# Mutating an antibody Fv against ribosomal protein uL24

The target is large ribosomal subunit protein uL24 from Ruthia magnifica subsp. Calyptogena magnifica.

Target sequence: MKKIKLNDEVIIITGKNKDSTGAVIKVLDSKVLVEGLNLAKKHVRSNPNAGVTGGITEIEVPLAVSNVAIYNSATKKADRVGIRTNKDGIKERFFKSNNEVIV

Starting Fv, with heavy (H:) and light (L:) chains each numbered sequentially: VH: EVTLKESGPALVKPTQTLTLTCTFSGFSVPADSLIFGWIRQPPGKALEWLANIKPKNKKNYNPSLKNRLTISKDTSKNQVVLTMTNMDPVDTATYYCARVWVRSLEVWGQGTMVTVSS VL: DIQMTQSPSSLSASVGDRVTITCLASEDIEEYLAWYQQKPGKAPKLLIYAADNLQSGVPSRFSGSGSGTDYTLTISSLQPEDFATYYCQQGFLYPWTFGGGTKVEIK

Structure prediction before any mutation:
């Protein structure tokens, strides 16, 4: 079971984006895309046949998963992910600081 | 409870500049990390995305509006502001602010109707 | 710009029917697709995000599916309160774009 998953709220713990939070919108092997953070400009070429107008847009550049932590909205701090078995016998993630389930 | 509320004039004359303010509250993430968007809907028509504002004052605008739009965020006042210049009767619509989450519009304000008429 | 073609533009169905609404993107949008419900005089409400994720508080009779360019919203058993207009939206590339809407009327 991965500790950081798609749609998690994470906080950046190192680098130029430190202390910013955002949703994980893509998970790669050892990297994640975090919505709104670590942006770079991308030139999109026109493609009239596909209806693509072209221009300049911004995309999230992948961040190393080691540079993010789960964000605990109740404590408003970075937290660690624990893994436990719930009453139905299914593994679930939880916030180590307050034992709340990570959904 | 998370809330968003749009405010601004209900009537604007052609060529005037529209300024809309969205007041937000109740979010559990830092305000500087919140992403907001503006969307409009002409009466009886589909929704049209206008602009987003992202962390570190990064912005995206609908290019069909030819640089008529300016978006800003003031986290000290919990406000997002949209300015739209050179208003025209075709800009008559309900204007919404929304919280962006996972490239979707997760939470919407109630909307404010703006009529552009002489 | 990515065009979103939504079909049908309107439909009528009976309570209990399975309703399917289709959204076609002009290019691959990598599952960055949302579905909204809008009742008359109200703001849209998010139903589905990232193609198939049910938003908190949305009834489980709503589901999303699809990939690439083809996406579907399904209402497994239509209820009287599901009378509304439904919109899809791509969040892959700017400008973000919406489908034209599907008006669902209950017979």
């Amino acid at each position: 079971m991965k500790k950081i998953k798609l749609n998690d709220e994470v906080i950046i713990i190192t680098g130029k984006n430190k202390d910013s939070t955002g949703a994980v919108i893509k998970v790669l092997d050892s990297k994640v895309l975090v919505e709104g953070l670590n942006l770079a400009k991308k030139h999109v070429r026109s493609n009239p046949n596909a209806g693509v107008t072209g221009g300049i847009t911004e995309i999230e550049v992948p961040l190393a998963v080691s540079n993010v932590a789960i964000y605990n909205s109740a404590t408003k701090k970075a937290d660690r992910v624990g893994i436990r078995t719930n009453k139905d016998g299914i593994k679930e993630r939880f916030f180590k600081s307050n034992n709340e389930v990570i959904v | 409870e998370v809330t968003l509320k749009e405010s601004g004039p209900a009537l604007v004359k052609p060529t005037q500049t529209l300024t809309l303010t969205c007041t937000f509250s109740g979010f559990s993430v830092p305000a500087d990390s919140l992403i907001f968007g503006w969307i409009r809907q002409p009466p009886g028509k589909a929704l049209e995305w206008l602009a987003n504002i992202k962390p570190k004052n990064k912005k995206n605008y609908n290019p069909s509006l030819k640089n008529r739009l300016t978006i800003s965020k003031d986290t000290s006042k919990n406000q997002v502001v949209l300015t739209m210049t050179n208003m025209d009767p075709v800009d008559t619509a309900t204007y919404y602010c929304a919280r962006v989450w996972v490239r979707s519009l997760e939470v919407w304000g109630q909307g404010t109707m703006v009529t552009v008429s002489s | 710009d990515i065009q979103m073609t939504q079909s049908p533009s309107s439909l009528s169905a009976s309570v209990g029917d399975r309703v399917t609404i289709t959204c076609l993107a002009s290019e691959d949008i990598e599952e960055y697709l949302a579905w909204y419900q809008q009742k008359p005089g109200k703001a849209p409400k998010l139903l589905i995000y990232a193609a198939d994720n049910l938003q908190s508080g949305v009834p489980s009779r709503f589901s999303g599916s699809g990939s690439g360019t083809d996406y579907t919203l399904t209402i497994s058993s239509l209820q009287p309160e599901d009378f509304a207009t439904y919109y899809c939206q791509q969040g892959f590339l700017y400008p973000w774009t919406f489908g034209g809407g599907t008006k669902v009327e209950i017979k």

All structures and binding outcomes here are computed predictions, not measurements.

## Mutant 1

Is the H:I35K, H:K56W mutant expected to keep, gain or lose binding?

Result: Likely to lose a great deal. In the starting design, H:Ile35 rests against target Glu35, while H:Lys56 hydrogen-bonds to target Asn17 and the Lys16 backbone. The mutant cannot be placed reliably on the target, and neither mutation can be blamed alone. The starting design remains the parent.

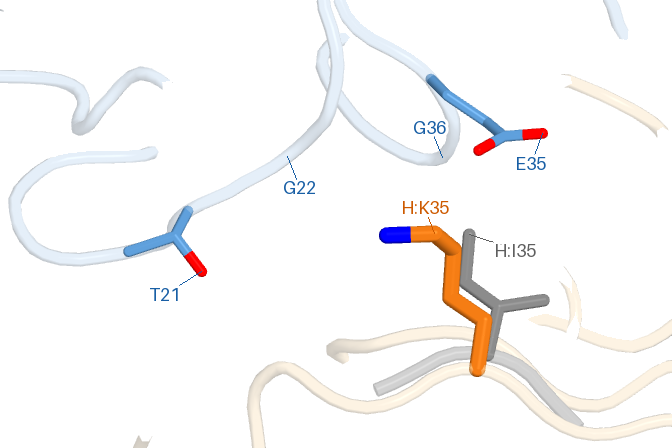
H:I35K overlaid on the parent's pose near target Glu35 and Gly36, with the old side chain gray, the new one orange and target residues blue. Dashes in these pictures mark polar contacts in a single prediction; a bond that most other predictions lack is treated as absent in the text.

## Mutant 2

Is H:V102L likely to harm binding?

Result: Yes, likely very harmful. H:Val102, in CDR-H3, hydrogen-bonds through its backbone to target Glu35. Leucine has the same backbone but yields no dependable complex, suggesting that its longer side chain fits poorly.

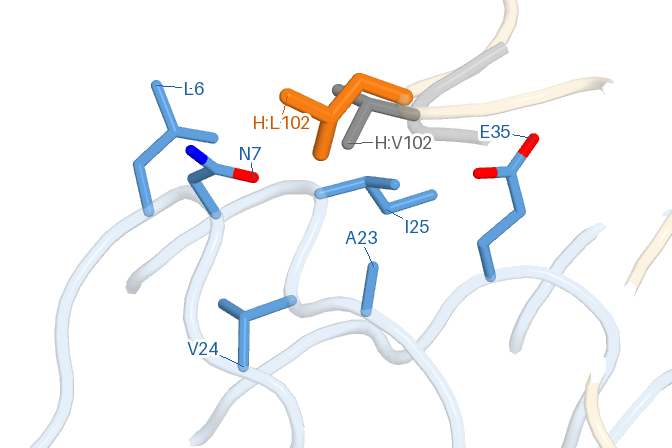
H:V102L beside target Asn7, Ile25 and Glu35.

## Mutant 3

How does predicted affinity change with H:S33D and H:W101Y?

Result: Predicted affinity holds about steady. H:Asp33 keeps serine's hydrogen bonds to target Thr21 and also reaches Ser20. H:Tyr101 lies against target Ala23, as tryptophan does, and adds hydrogen bonds to Asn7 and Glu9. The extra contacts bring no net benefit, and the parent stays.

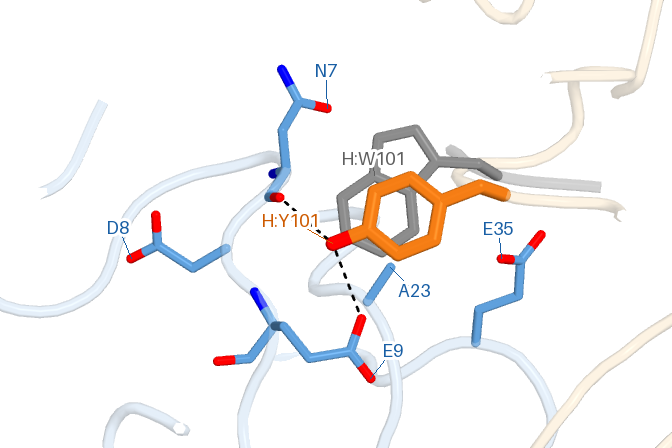
H:W101Y among target Asn7, Glu9 and Ala23.

## Mutant 4

Should we expect L:Y32R to keep, gain or lose binding?

Result: Likely to gain binding. In CDR-L1, both tyrosine and arginine lean on target Ile25 and hydrogen-bond to its backbone. Meanwhile, L:Glu30 loses its salt bridge to target Lys26, and H:Arg103 its packing against Ile25, so the contacts do not explain the gain. This mutant becomes the parent.

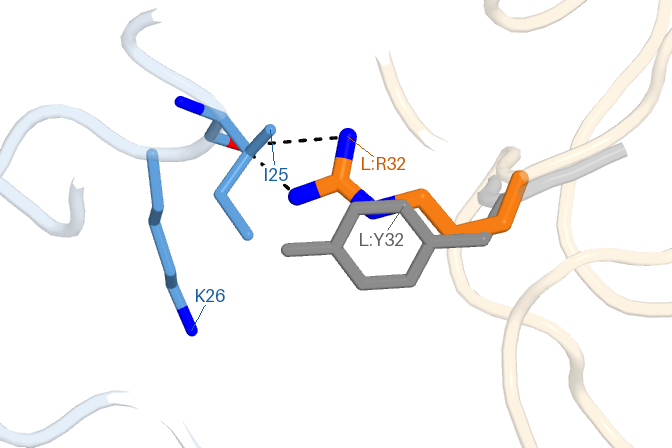
L:Y32R next to target Ile25 and Lys26.

## Mutant 5

Is H:K54R likely to be harmful to binding?

Result: Yes, likely severely so. H:Lys54, in CDR-H2, lies along target Leu39 and forms a salt bridge with Glu58. Arginine keeps the charge yet leaves the binding mode uncertain, perhaps because its broader tip is hard to accommodate.

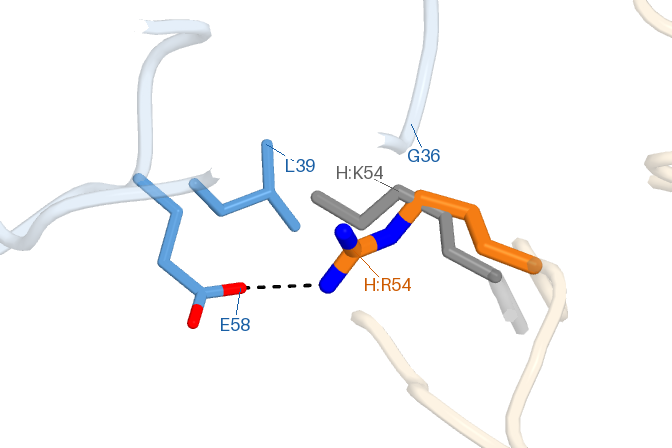
H:K54R near target Gly36, Leu39 and Glu58.

## Mutant 6

What happens to predicted affinity with H:V29Y and H:S33K?

Result: Predicted affinity falls sharply. In the parent's CDR-H1, H:Val29 touches target Glu9 and Tyr71, and H:Ser33 hydrogen-bonds to the side chain and backbone of Thr21. No trustworthy complex emerges. Either larger replacement could crowd this loop.

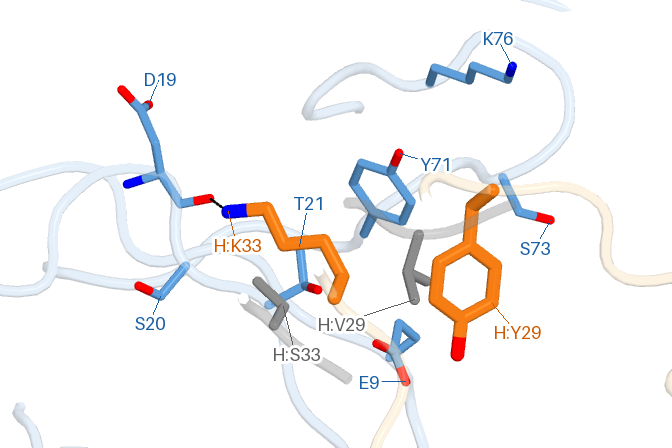
H:V29Y and H:S33K facing target Glu9, Thr21 and Tyr71.

## Mutant 7

Is H:S33L expected to keep, gain or lose binding?

Result: Likely to lose binding heavily. Leucine removes the hydroxyl facing target Thr21 and adds nonpolar bulk. The mutant's contacts are uncertain, but since aspartate is tolerated in mutant 3, this position probably prefers a compact residue.

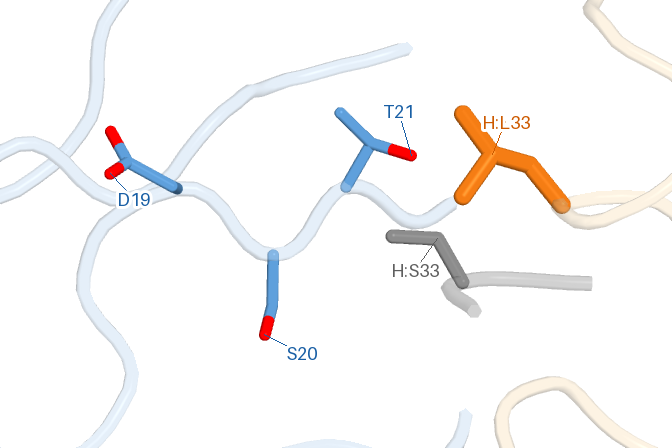
H:S33L beside target Asp19, Ser20 and Thr21.

## Mutant 8

Are H:S33I and H:K56L together likely to harm binding?

Result: Yes, likely very harmful. Neither hydrocarbon side chain can reproduce the parent's hydrogen bonds, from H:Ser33 to target Thr21 and from H:Lys56 to the target Lys16 backbone. The mutant has no reliable placement, and the two effects cannot be separated.

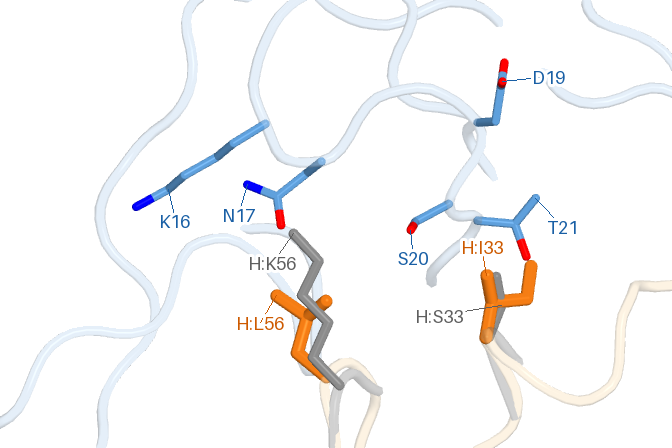
H:S33I and H:K56L overlaid on the parent's pose near target Lys16, Asn17 and Thr21.

## Mutant 9

How does L:R32M affect predicted affinity?

Result: Predicted affinity falls. Methionine contacts target Ile25 and Lys26, but arginine's hydrogen bond to the Ile25 backbone disappears and the Fv sits differently. That bond may help orient this parent.

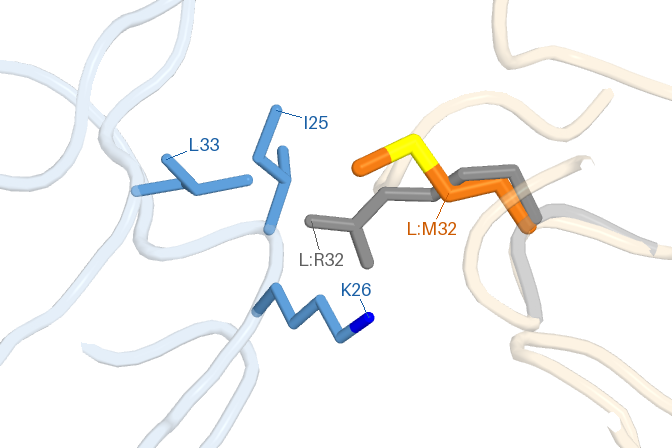
L:R32M near target Ile25, Lys26 and Leu33, with the parent overlaid on the new pose.

## Mutant 10

Would the H:I35F, L:N53D mutant be expected to keep, gain or lose binding?

Result: Likely to lose a great deal. In the parent, H:Ile35 meets target Glu35, and L:Asn53, in CDR-L2, hydrogen-bonds to target Asn7. The bulky ring or the added negative charge could be responsible; the modelled complex is too uncertain to say.

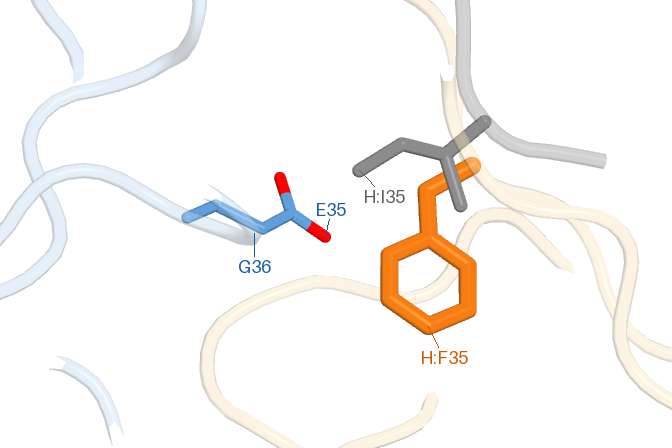
H:I35F beside target Glu35 and Gly36.

## Mutant 11

Is H:V100K likely to hurt binding?

Result: Yes, likely badly. H:Val100, in CDR-H3, only grazes target Glu35. Lysine could in principle pair with that acid, but no convincing complex forms. A long, charged side chain may disturb the base of the loop.

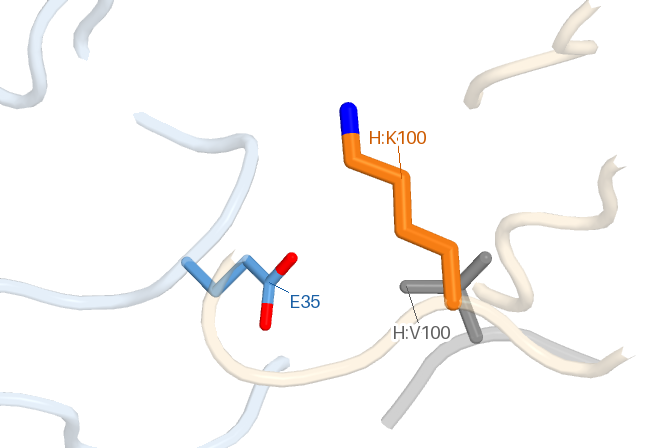
H:V100K near target Glu35.

## Mutant 12

What change in predicted affinity follows from H:K56W and L:R32M?

Result: Predicted affinity drops steeply. The mutations replace side chains that hydrogen-bond to the target backbone at Lys16 and Ile25, respectively, and the new contacts cannot be assigned. L:R32M alone costs less, so tryptophan probably adds to the damage.

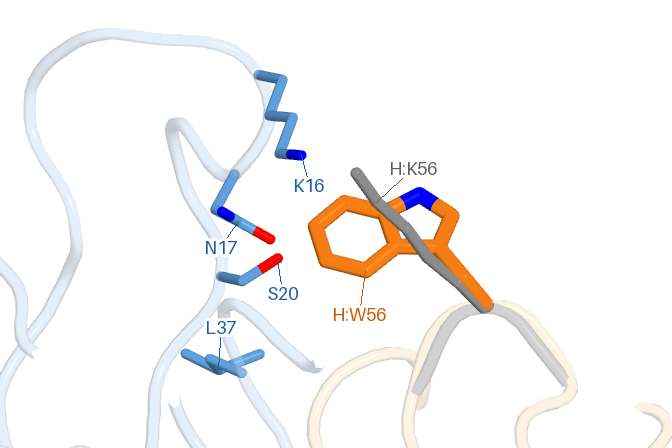
H:K56W among target Lys16, Asn17, Ser20 and Leu37.

## Mutant 13

Is H:W101R expected to keep, gain or lose binding?

Result: Likely to gain a great deal. In the parent, H:Trp101 covers target Ala23 and hydrogen-bonds to Glu9. Arginine keeps the Ala23 contact, forms a salt bridge with Glu9, and hydrogen-bonds to the side chain and backbone of Asn7. Tyrosine also reaches these residues in mutant 3 without net benefit, which suggests that charge pairing matters.

Elsewhere, H:Pro30 gains contact with target Tyr71, while H:Ser28, H:Lys54 and H:Lys56 lose contacts with Tyr71, Leu39 and Lys16, respectively. This mutant becomes the parent.

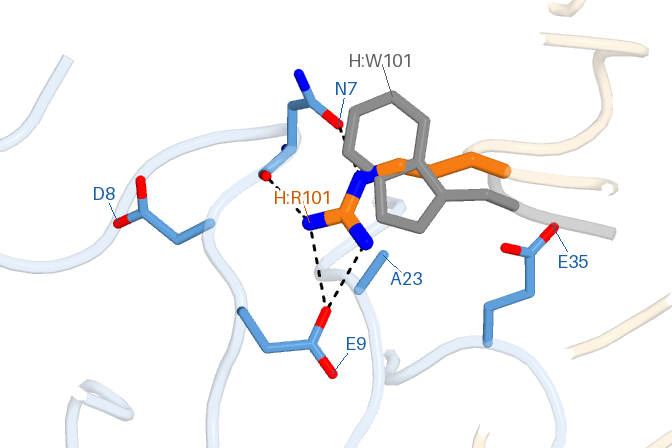
H:W101R among target Asn7, Glu9 and Ala23.

## Mutant 14

Are H:P30L and H:R103T likely to be harmful to binding?

Result: Yes, likely highly harmful. H:Pro30 nestles against target Thr21 and Tyr71, while H:Arg103 forms a salt bridge with Glu60 and bonds through its backbone to Glu35. The mutant cannot be positioned with confidence. Losing proline's rigidity, arginine's charge or both could explain this.

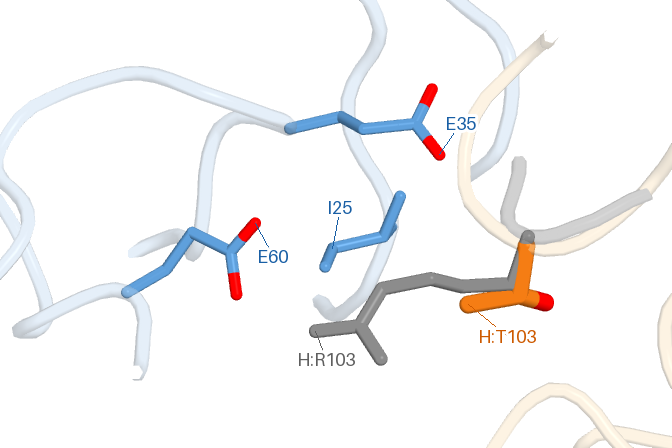
H:R103T overlaid on the parent's pose near target Ile25, Glu35 and Glu60.

## Mutant 15

How does predicted affinity respond to L:R32Y and L:Y94P?

Result: Predicted affinity rises. In this parent L:Arg32 only skims the target, whereas the restored tyrosine packs against Ile25 and Lys26. In CDR-L3, L:Pro94 brushes target Thr57 as lightly as tyrosine does, and elsewhere H:Lys54 loses its salt bridge to Glu58. Better packing or a stiffer loop might account for the gain, but neither mutation is tested alone in this parent. Both are carried forward.

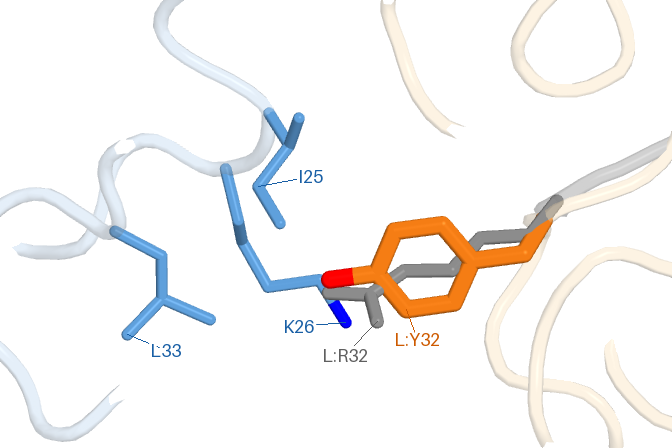
L:R32Y beside target Ile25, Lys26 and Leu33.

## Mutant 16

Should H:V102L with L:Y32Q be expected to keep, gain or lose binding?

Result: Likely to lose binding. H:Leu102 retains valine's contacts with target Asn7, Ile25 and Glu35 and adds Leu6. L:Gln32 gives up tyrosine's packing against Ile25 and Lys26 without finding a stable partner. H:Lys56, H:Lys58 and L:Tyr49 also lose interactions with target Asn17, Glu58 and Asn7, respectively. Either mutation could contribute.

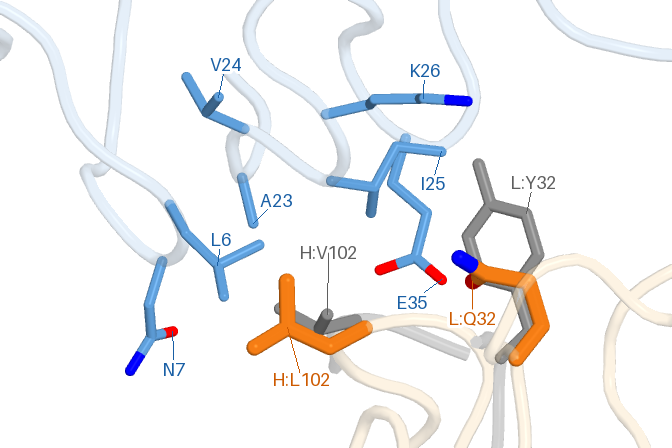
H:V102L and L:Y32Q near target Leu6, Asn7, Ile25 and Lys26.

## Mutant 17

Are H:S28T and H:S33G likely to harm binding?

Result: No, likely neutral. H:Thr28, like serine, makes only glancing contact with target Tyr71 and Ser73. H:Gly33 forfeits the hydrogen bond to Thr21, so small size may matter more here than that bond. The parent stays.

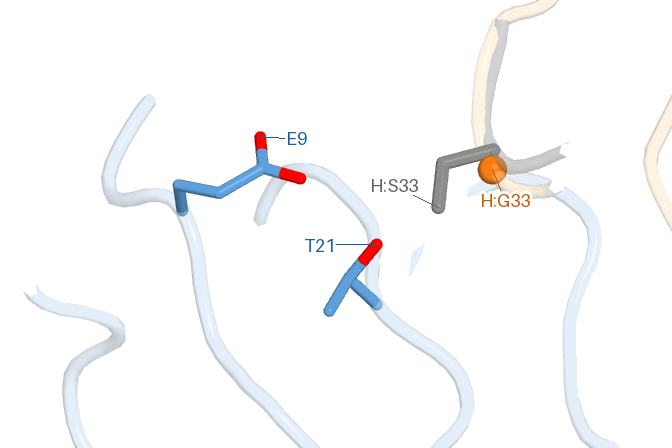
H:S33G near target Glu9 and Thr21.

## Mutant 18

What does H:V102L alone do to this parent's predicted affinity?

Result: Predicted affinity falls. Leucine again keeps valine's contacts and adds target Leu6, so the contacts offer no clear explanation. Together with mutants 2 and 16, this suggests that the shorter, beta-branched valine suits the site better.

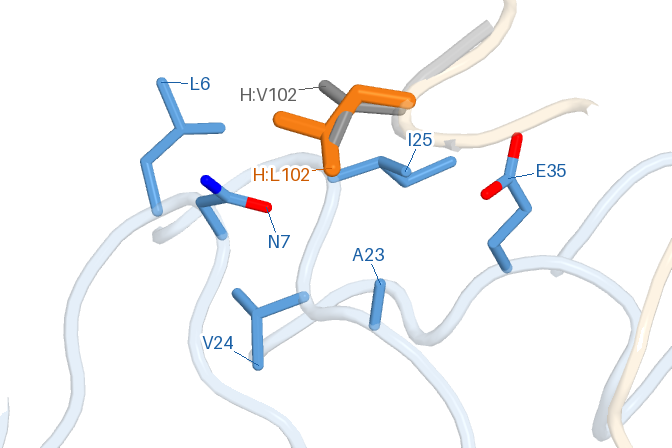
H:V102L among target Leu6, Asn7, Ile25 and Glu35.

## The final design and what the target wants

The best design is mutant 15, predicted to bind far better than the starting Fv, with a confidently modelled interface. It carries H:W101R and L:Y94P, with L:Tyr32 restored.

Final sequence: VH: EVTLKESGPALVKPTQTLTLTCTFSGFSVPADSLIFGWIRQPPGKALEWLANIKPKNKKNYNPSLKNRLTISKDTSKNQVVLTMTNMDPVDTATYYCARVRVRSLEVWGQGTMVTVSS VL: DIQMTQSPSSLSASVGDRVTITCLASEDIEEYLAWYQQKPGKAPKLLIYAADNLQSGVPSRFSGSGSGTDYTLTISSLQPEDFATYYCQQGFLPPWTFGGGTKVEIK

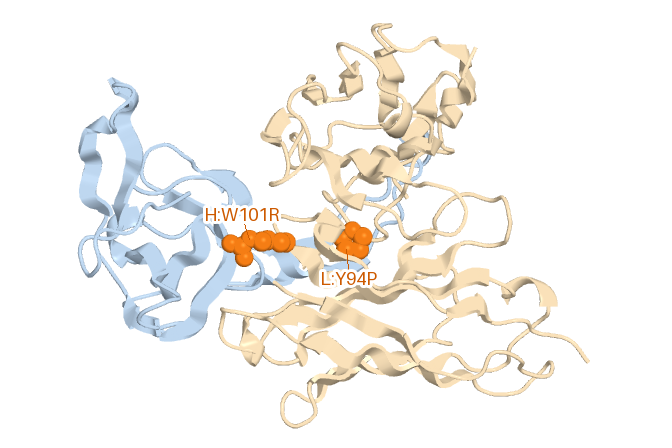
The final complex, with the target pale blue, the binder pale orange and the side chains changed from the start as orange spheres.

The predictions favor an interface built around CDR-H3. The clearest gain comes from H:Arg101, which pairs with target Glu9 and hydrogen-bonds to Asn7. Beside it, compact H:Val102 fits against Asn7 and Ile25, H:Arg103 pairs with Glu60, and both backbones bond to Glu35.

Around this core, they favor a small residue at H:33, facing target Thr21. The best model also retains nonpolar packing from H:Val29, H:Pro30 and H:Ile35, polar contacts from H:Lys56 and H:Lys58 to target Asn17 and Glu58, and the ring of L:Tyr32 against Ile25 and Lys26, in combination with L:Pro94.

They disfavor bulk at H:33, leucine at H:102, arginine at H:54, lysine at H:100 and probably tryptophan at H:56. Even conservative mutations can lower predicted affinity here, and extra contacts do not necessarily raise it.